# Mutating a nanobody against a Weissella universal stress protein

The target was a universal stress protein from Weissella.

Target sequence: MYKHILVPVDGSDISKHIFDQAVEIGQYLNIDKMTLLYVYEEHVISTPDHGVIYDVNRRDLSMESAKKKLEELKATTKADFTIETVVVEGDPRSLIGEKYPEDEGVDLIVMGATGKGNLERLLLGSVAQHVAKHAEVDTFLVR

Starting nanobody, numbered sequentially along its chain: DVQLQASGGGSVQAGGSLRLSCVASQNIFSNSISGWYRQVPGSQRERVALIFKELTSYAGSVEGRFTISRDNAKNSIYLQMNNLKPEDSAVYYCRATGNSDYWGQGTQVTVSS

All structures and outcomes described here were predicted by computation, and none was measured in an experiment.

## Design 1: F52L/K53L

The CDR2 mutations F52L/K53L made predicted binding far stronger. The starting nanobody could not be placed reliably on the target, but now Leu52 nestled against target Ile25, Tyr28, Leu29 and Phe140, while Leu53 lay along the target helix at Glu24, Ile25 and Tyr28. Leucines plausibly suited this largely nonpolar surface, and the design became the running best.

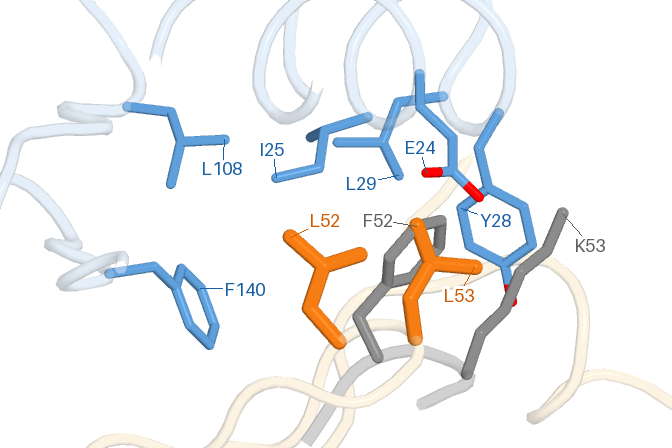
F52L/K53L, with old side chains in gray, new ones in orange, and target Glu24, Ile25, Tyr28, Leu29, Leu108 and Phe140 in blue. Only one of the repeated predictions is pictured each time, with dashes for its possible hydrogen bonds; only those that persist from model to model count as bonds in the text.

## Design 2: N31G

N31G, in CDR1, raised predicted affinity and was kept. Asparagine and glycine both hydrogen-bonded to target Tyr28 through their backbone, so the contacts did not explain the gain. Glycine tolerates unusual backbone angles and may have eased strain in the loop.

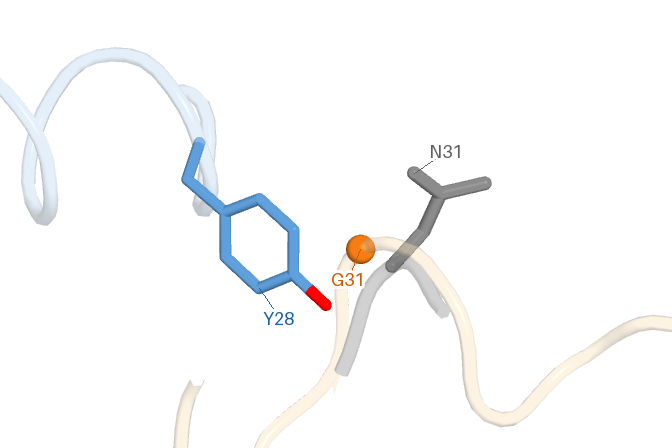
N31G beside target Tyr28.

## Design 3: F29L

With F29L, also in CDR1, predicted binding was stronger, and the mutation was carried forward. Binder Phe29 had only grazed target Tyr28, whereas the leucine's backbone formed a hydrogen bond to it. The smaller side chain probably helped indirectly, by letting the loop settle differently.

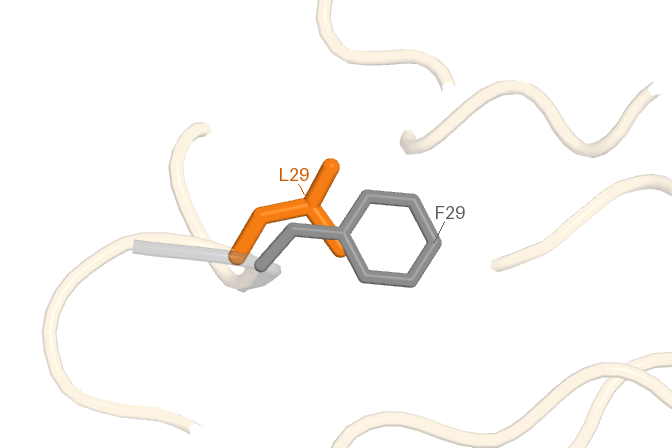
F29L, with no target residue near enough to be drawn.

## Design 4: L52F/T97L

Combining L52F in CDR2 with T97L in CDR3 gave far lower predicted affinity than the running best. Leu52 had bridged the target helix and Phe140, and Thr97 had rested against target Tyr2. Afterward no dependable binding arrangement emerged. This design alone could not apportion the loss, and both mutations were dropped.

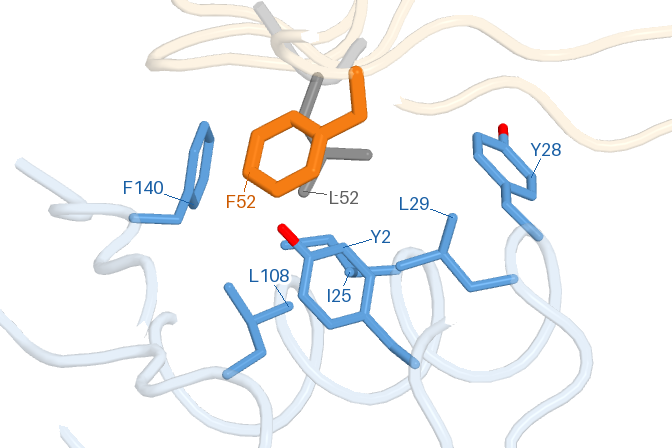
L52F among target Tyr2, Ile25, Tyr28, Leu29, Leu108 and Phe140.

## Design 5: L52F

L52F on its own also left predicted binding far weaker and was rejected. Replacing the leucine that touched target Ile25, Tyr28, Leu29 and Phe140 was enough to make the nanobody's placement uncertain. Both side chains are hydrophobic, so the likely difficulty was shape: a rigid ring may have been too bulky for the space between helix and strand.

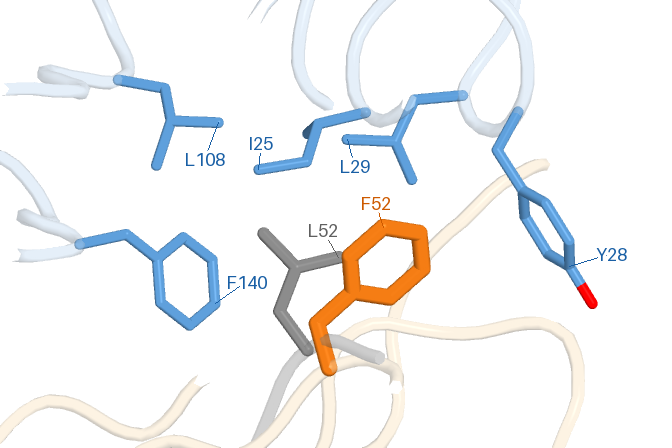
L52F with target Ile25, Tyr28, Leu29, Leu108 and Phe140.

## Design 6: I51L/L53F

Predicted affinity fell sharply with the CDR2 pair I51L/L53F, which was not kept. Residue 51 still only brushed target Phe140, and Phe53 met the same helix residues as Leu53, but binder Leu52 lost its contact with target Leu29. Either mutation could have nudged that leucine out of position.

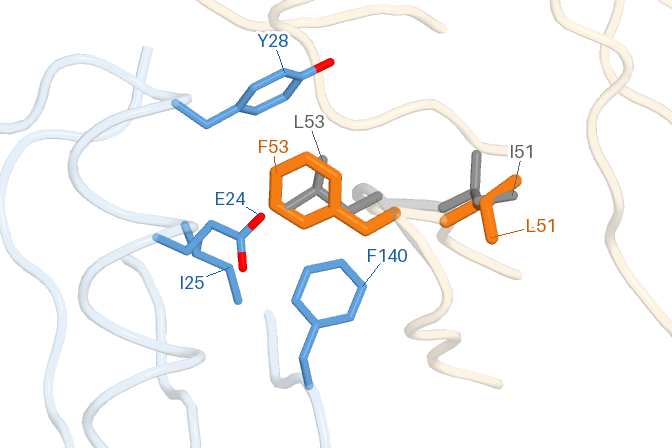
I51L/L53F near target Glu24, Ile25, Tyr28 and Phe140.

## Design 7: L55I

L55I, in CDR2, made predicted binding far weaker, so Leu55 stayed. The leucine had leaned on target Phe140, and isoleucine additionally reached Gln21 and Ile25. Elsewhere, however, the salt bridge between binder Arg47 and target Asp138 disappeared. Branching closer to the backbone may have shifted the nanobody, buying local contact at the cost of a valuable charge pair.

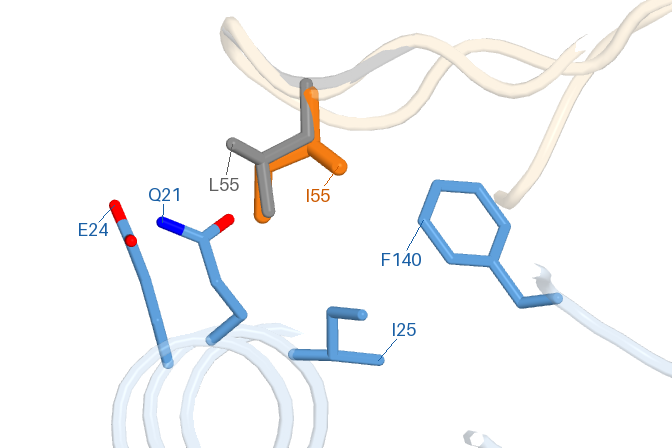
L55I near target Gln21, Glu24, Ile25 and Phe140, with the old binder superimposed on the new pose.

## Design 8: L50I

The CDR2 mutation L50I lowered predicted affinity and was set aside. Both isomers sat against target Asp138 and Phe140, so the contacts offered no clear reason.

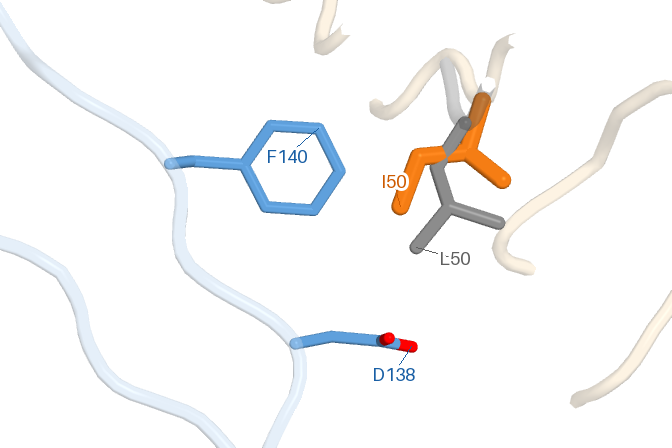
L50I beside target Asp138 and Phe140.

## Design 9: S57A/T97N

S57A in CDR2 and T97N in CDR3 together strengthened predicted binding, giving a new running best. Ala57 gave up the serine's hydrogen bond to the backbone of target Thr139 but stayed against Phe140. Asn97 kept the threonine's packing with target Tyr2 and added hydrogen bonds to Tyr2 and the backbone of Met1. The amide's longer reach may have outweighed the lost bond, though neither mutation was tested alone.

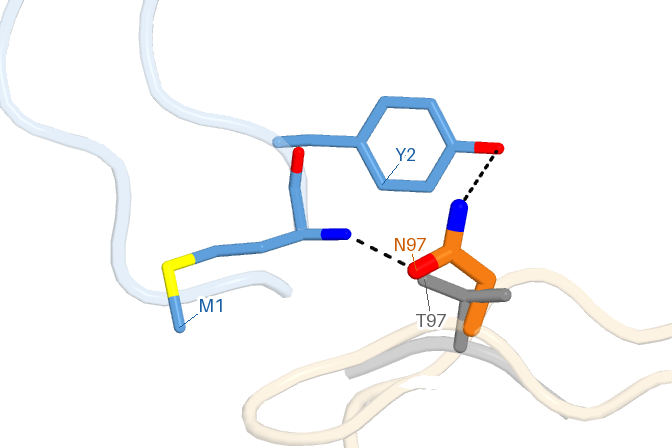
T97N with target Met1 and Tyr2.

## Design 10: L55M

Predicted binding was weaker with L55M, and the running best stood. Methionine retained the contact with target Phe140 and extended to Ile25 and Val142. The wider contact did not account for the loss, although immobilizing a more flexible side chain may have carried a cost.

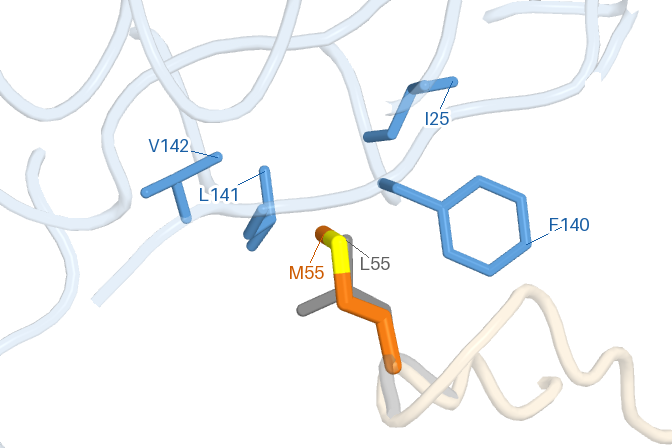
L55M near target Ile25, Phe140, Leu141 and Val142.

## Design 11: I33L/N99T

I33L in CDR1, paired with N99T in CDR3, gave lower predicted affinity and was discarded. Ile33 had spanned target Tyr2, Leu29, Leu108 and Phe140, whereas Leu33 reached only Tyr2 and Phe140. Residue 99 stayed marginally near target Met1 but lost its faint contact with Asn30, and binder Arg47 no longer packed against target Asp138. Poorer filling of the hydrophobic patch was a plausible cause, but was not isolated.

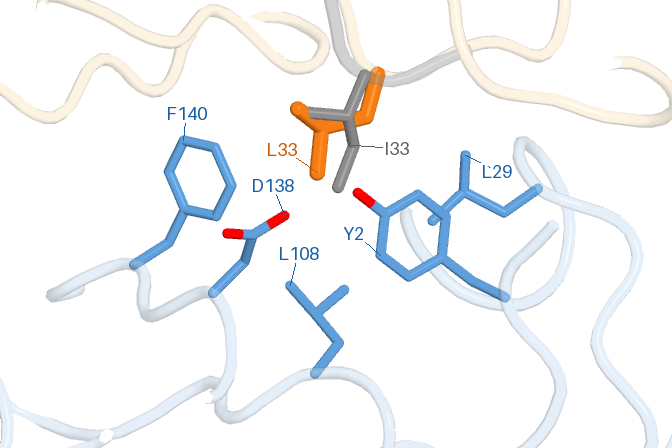
I33L among target Tyr2, Leu29, Leu108, Asp138 and Phe140.

## Design 12: L53G/L55Q

With L53G/L55Q in CDR2, predicted binding became far weaker, and neither mutation was retained. Leu53 had covered target Glu24, Ile25 and Tyr28, and Leu55 had touched Phe140. Without them, the nanobody had no well-defined position. Removing one side chain and making the other polar probably stripped away too much hydrophobic surface.

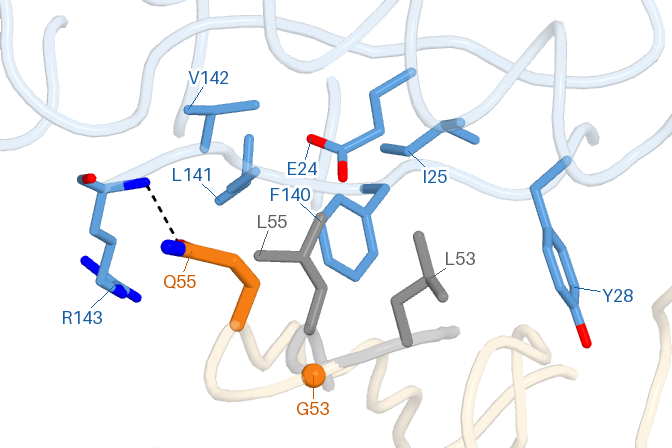
L53G/L55Q with target residues including Glu24, Ile25, Tyr28, Phe140 and Val142.

## Design 13: L52F/L53K

L52F/L53K restored the starting CDR2 residues at these positions and drove predicted affinity far lower, so both leucines stayed. Their packing against the target helix and Phe140 gave way to an unresolved complex, despite the other mutations kept since. Because L52F alone had done the same, this said little about the lysine.

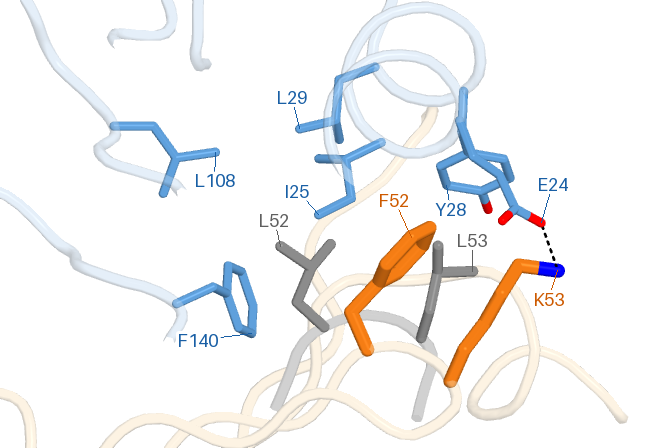
L52F/L53K facing target Glu24, Ile25, Tyr28, Leu29, Leu108 and Phe140.

## Design 14: L50Y

L50Y, in CDR2, greatly weakened predicted binding and was rejected. Tyrosine kept the contacts with target Asp138 and Phe140 and added a hydrogen bond to the backbone of Thr139, but binder Arg47 lost its packing against Asp138. The larger ring may have crowded the arginine.

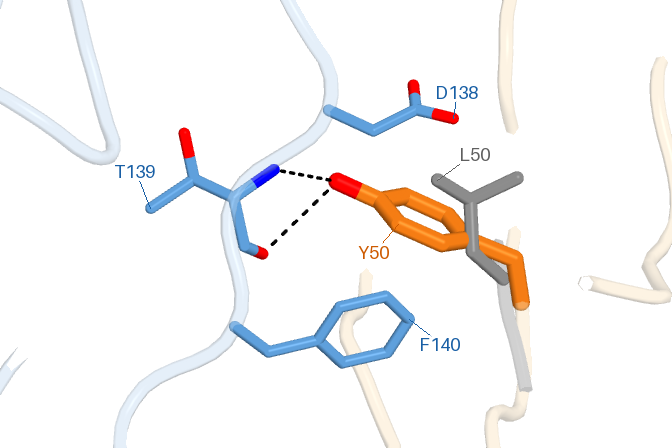
L50Y beside target Asp138, Thr139 and Phe140.

## Design 15: I51V

Predicted affinity was essentially unchanged by I51V in CDR2, and the running best kept Ile51. Either side chain only skimmed target Phe140, consistent with a minor role in the interface. A new hydrogen bond between binder Arg70 and target Tyr28 brought no evident benefit.

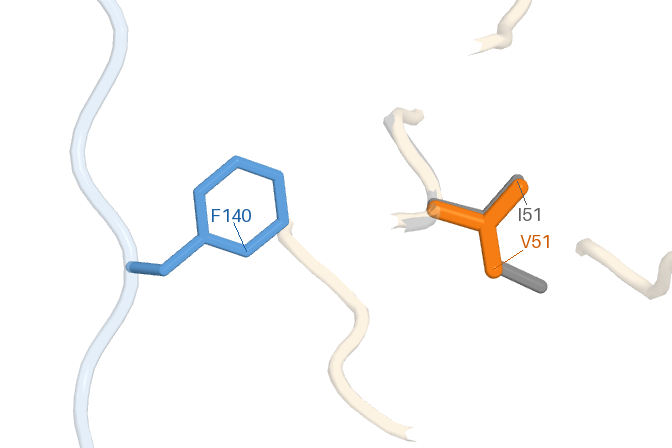
I51V near target Phe140.

## Design 16: G31H/L55P

G31H in CDR1 with L55P in CDR2 produced far weaker predicted binding and was dropped. Gly31 had hydrogen-bonded to target Tyr28 and Leu55 had met Phe140, but the mutant could not be positioned with any certainty. Losing glycine's freedom or adding proline's rigidity could each have distorted a loop.

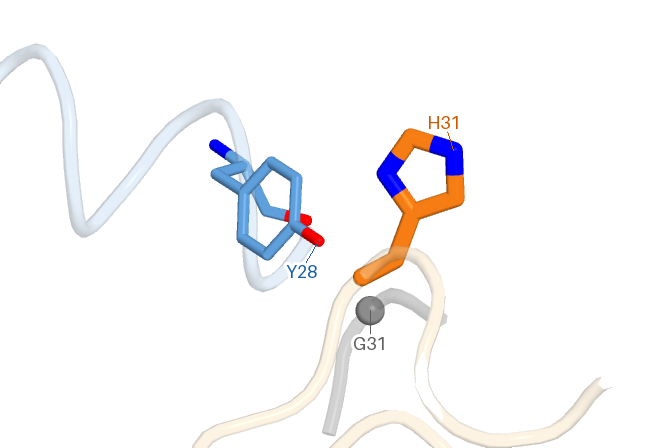
G31H beside target Tyr28.

## Design 17: T56I/N97V

T56I in CDR2 and N97V in CDR3 lowered predicted affinity, leaving the running best in place. Residue 56 remained at the fringe of target Phe140. Val97 still touched target Tyr2 but, lacking an amide, lost the hydrogen bonds to Met1 and Tyr2. That loss probably mattered, although binder Arg47 also stopped packing against target Asp138, and T56I may have contributed.

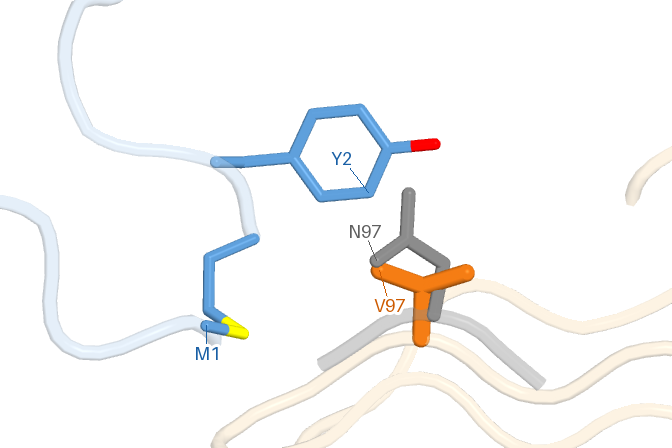
N97V with target Met1 and Tyr2.

## The final design: F29L/N31G/F52L/K53L/S57A/T97N

Design 9 was the best overall, with a confidently modelled interface and far stronger predicted binding than the starting nanobody.

Final sequence: DVQLQASGGGSVQAGGSLRLSCVASQNILSGSISGWYRQVPGSQRERVALILLELTAYAGSVEGRFTISRDNAKNSIYLQMNNLKPEDSAVYYCRANGNSDYWGQGTQVTVSS

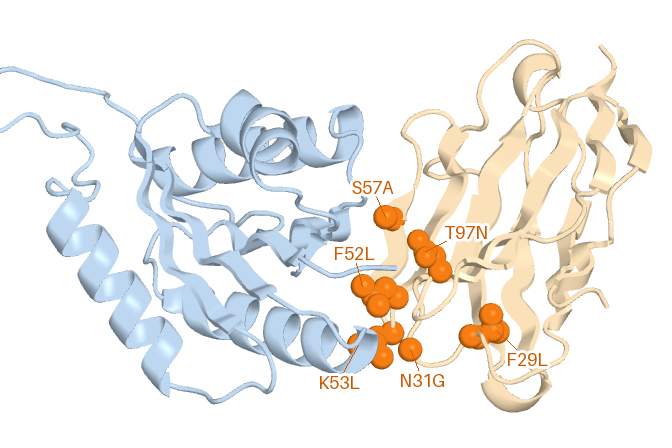
The whole final complex, with the target in pale blue, the binder in pale orange, and side chains that differ from the start as orange spheres.

## What the predictions favored

The predictions favored medium-sized aliphatic side chains over the target surface formed by Phe140 and the helix bearing Ile25, Tyr28 and Leu29. Binder Leu52 was central, supported by Leu53 on the helix and by Ile33, Leu50, Leu55 and Ala57 around Phe140. Exact shape appeared to matter, since even isoleucine at 50 or 55 lowered predicted affinity.

Around this patch, the favored contacts were polar. Binder framework residue Arg47 formed a salt bridge with target Asp138 and hydrogen bonds to the backbone of Ala135 and Glu136. Binder Asn97 hydrogen-bonded to the target's first residues, while binder Leu29 and Gly31 suited a CDR1 backbone that engaged target Tyr28.

The predictions disfavored aromatic rings at binder positions 50 and 52 and methionine at 55. Phenylalanine or glycine at 53, and glutamine or proline at 55, also fared poorly, though only ever alongside another mutation. Extra contacts were no guarantee of improvement: every design that gained them while loosening binder Arg47 from target Asp138 had weaker predicted binding.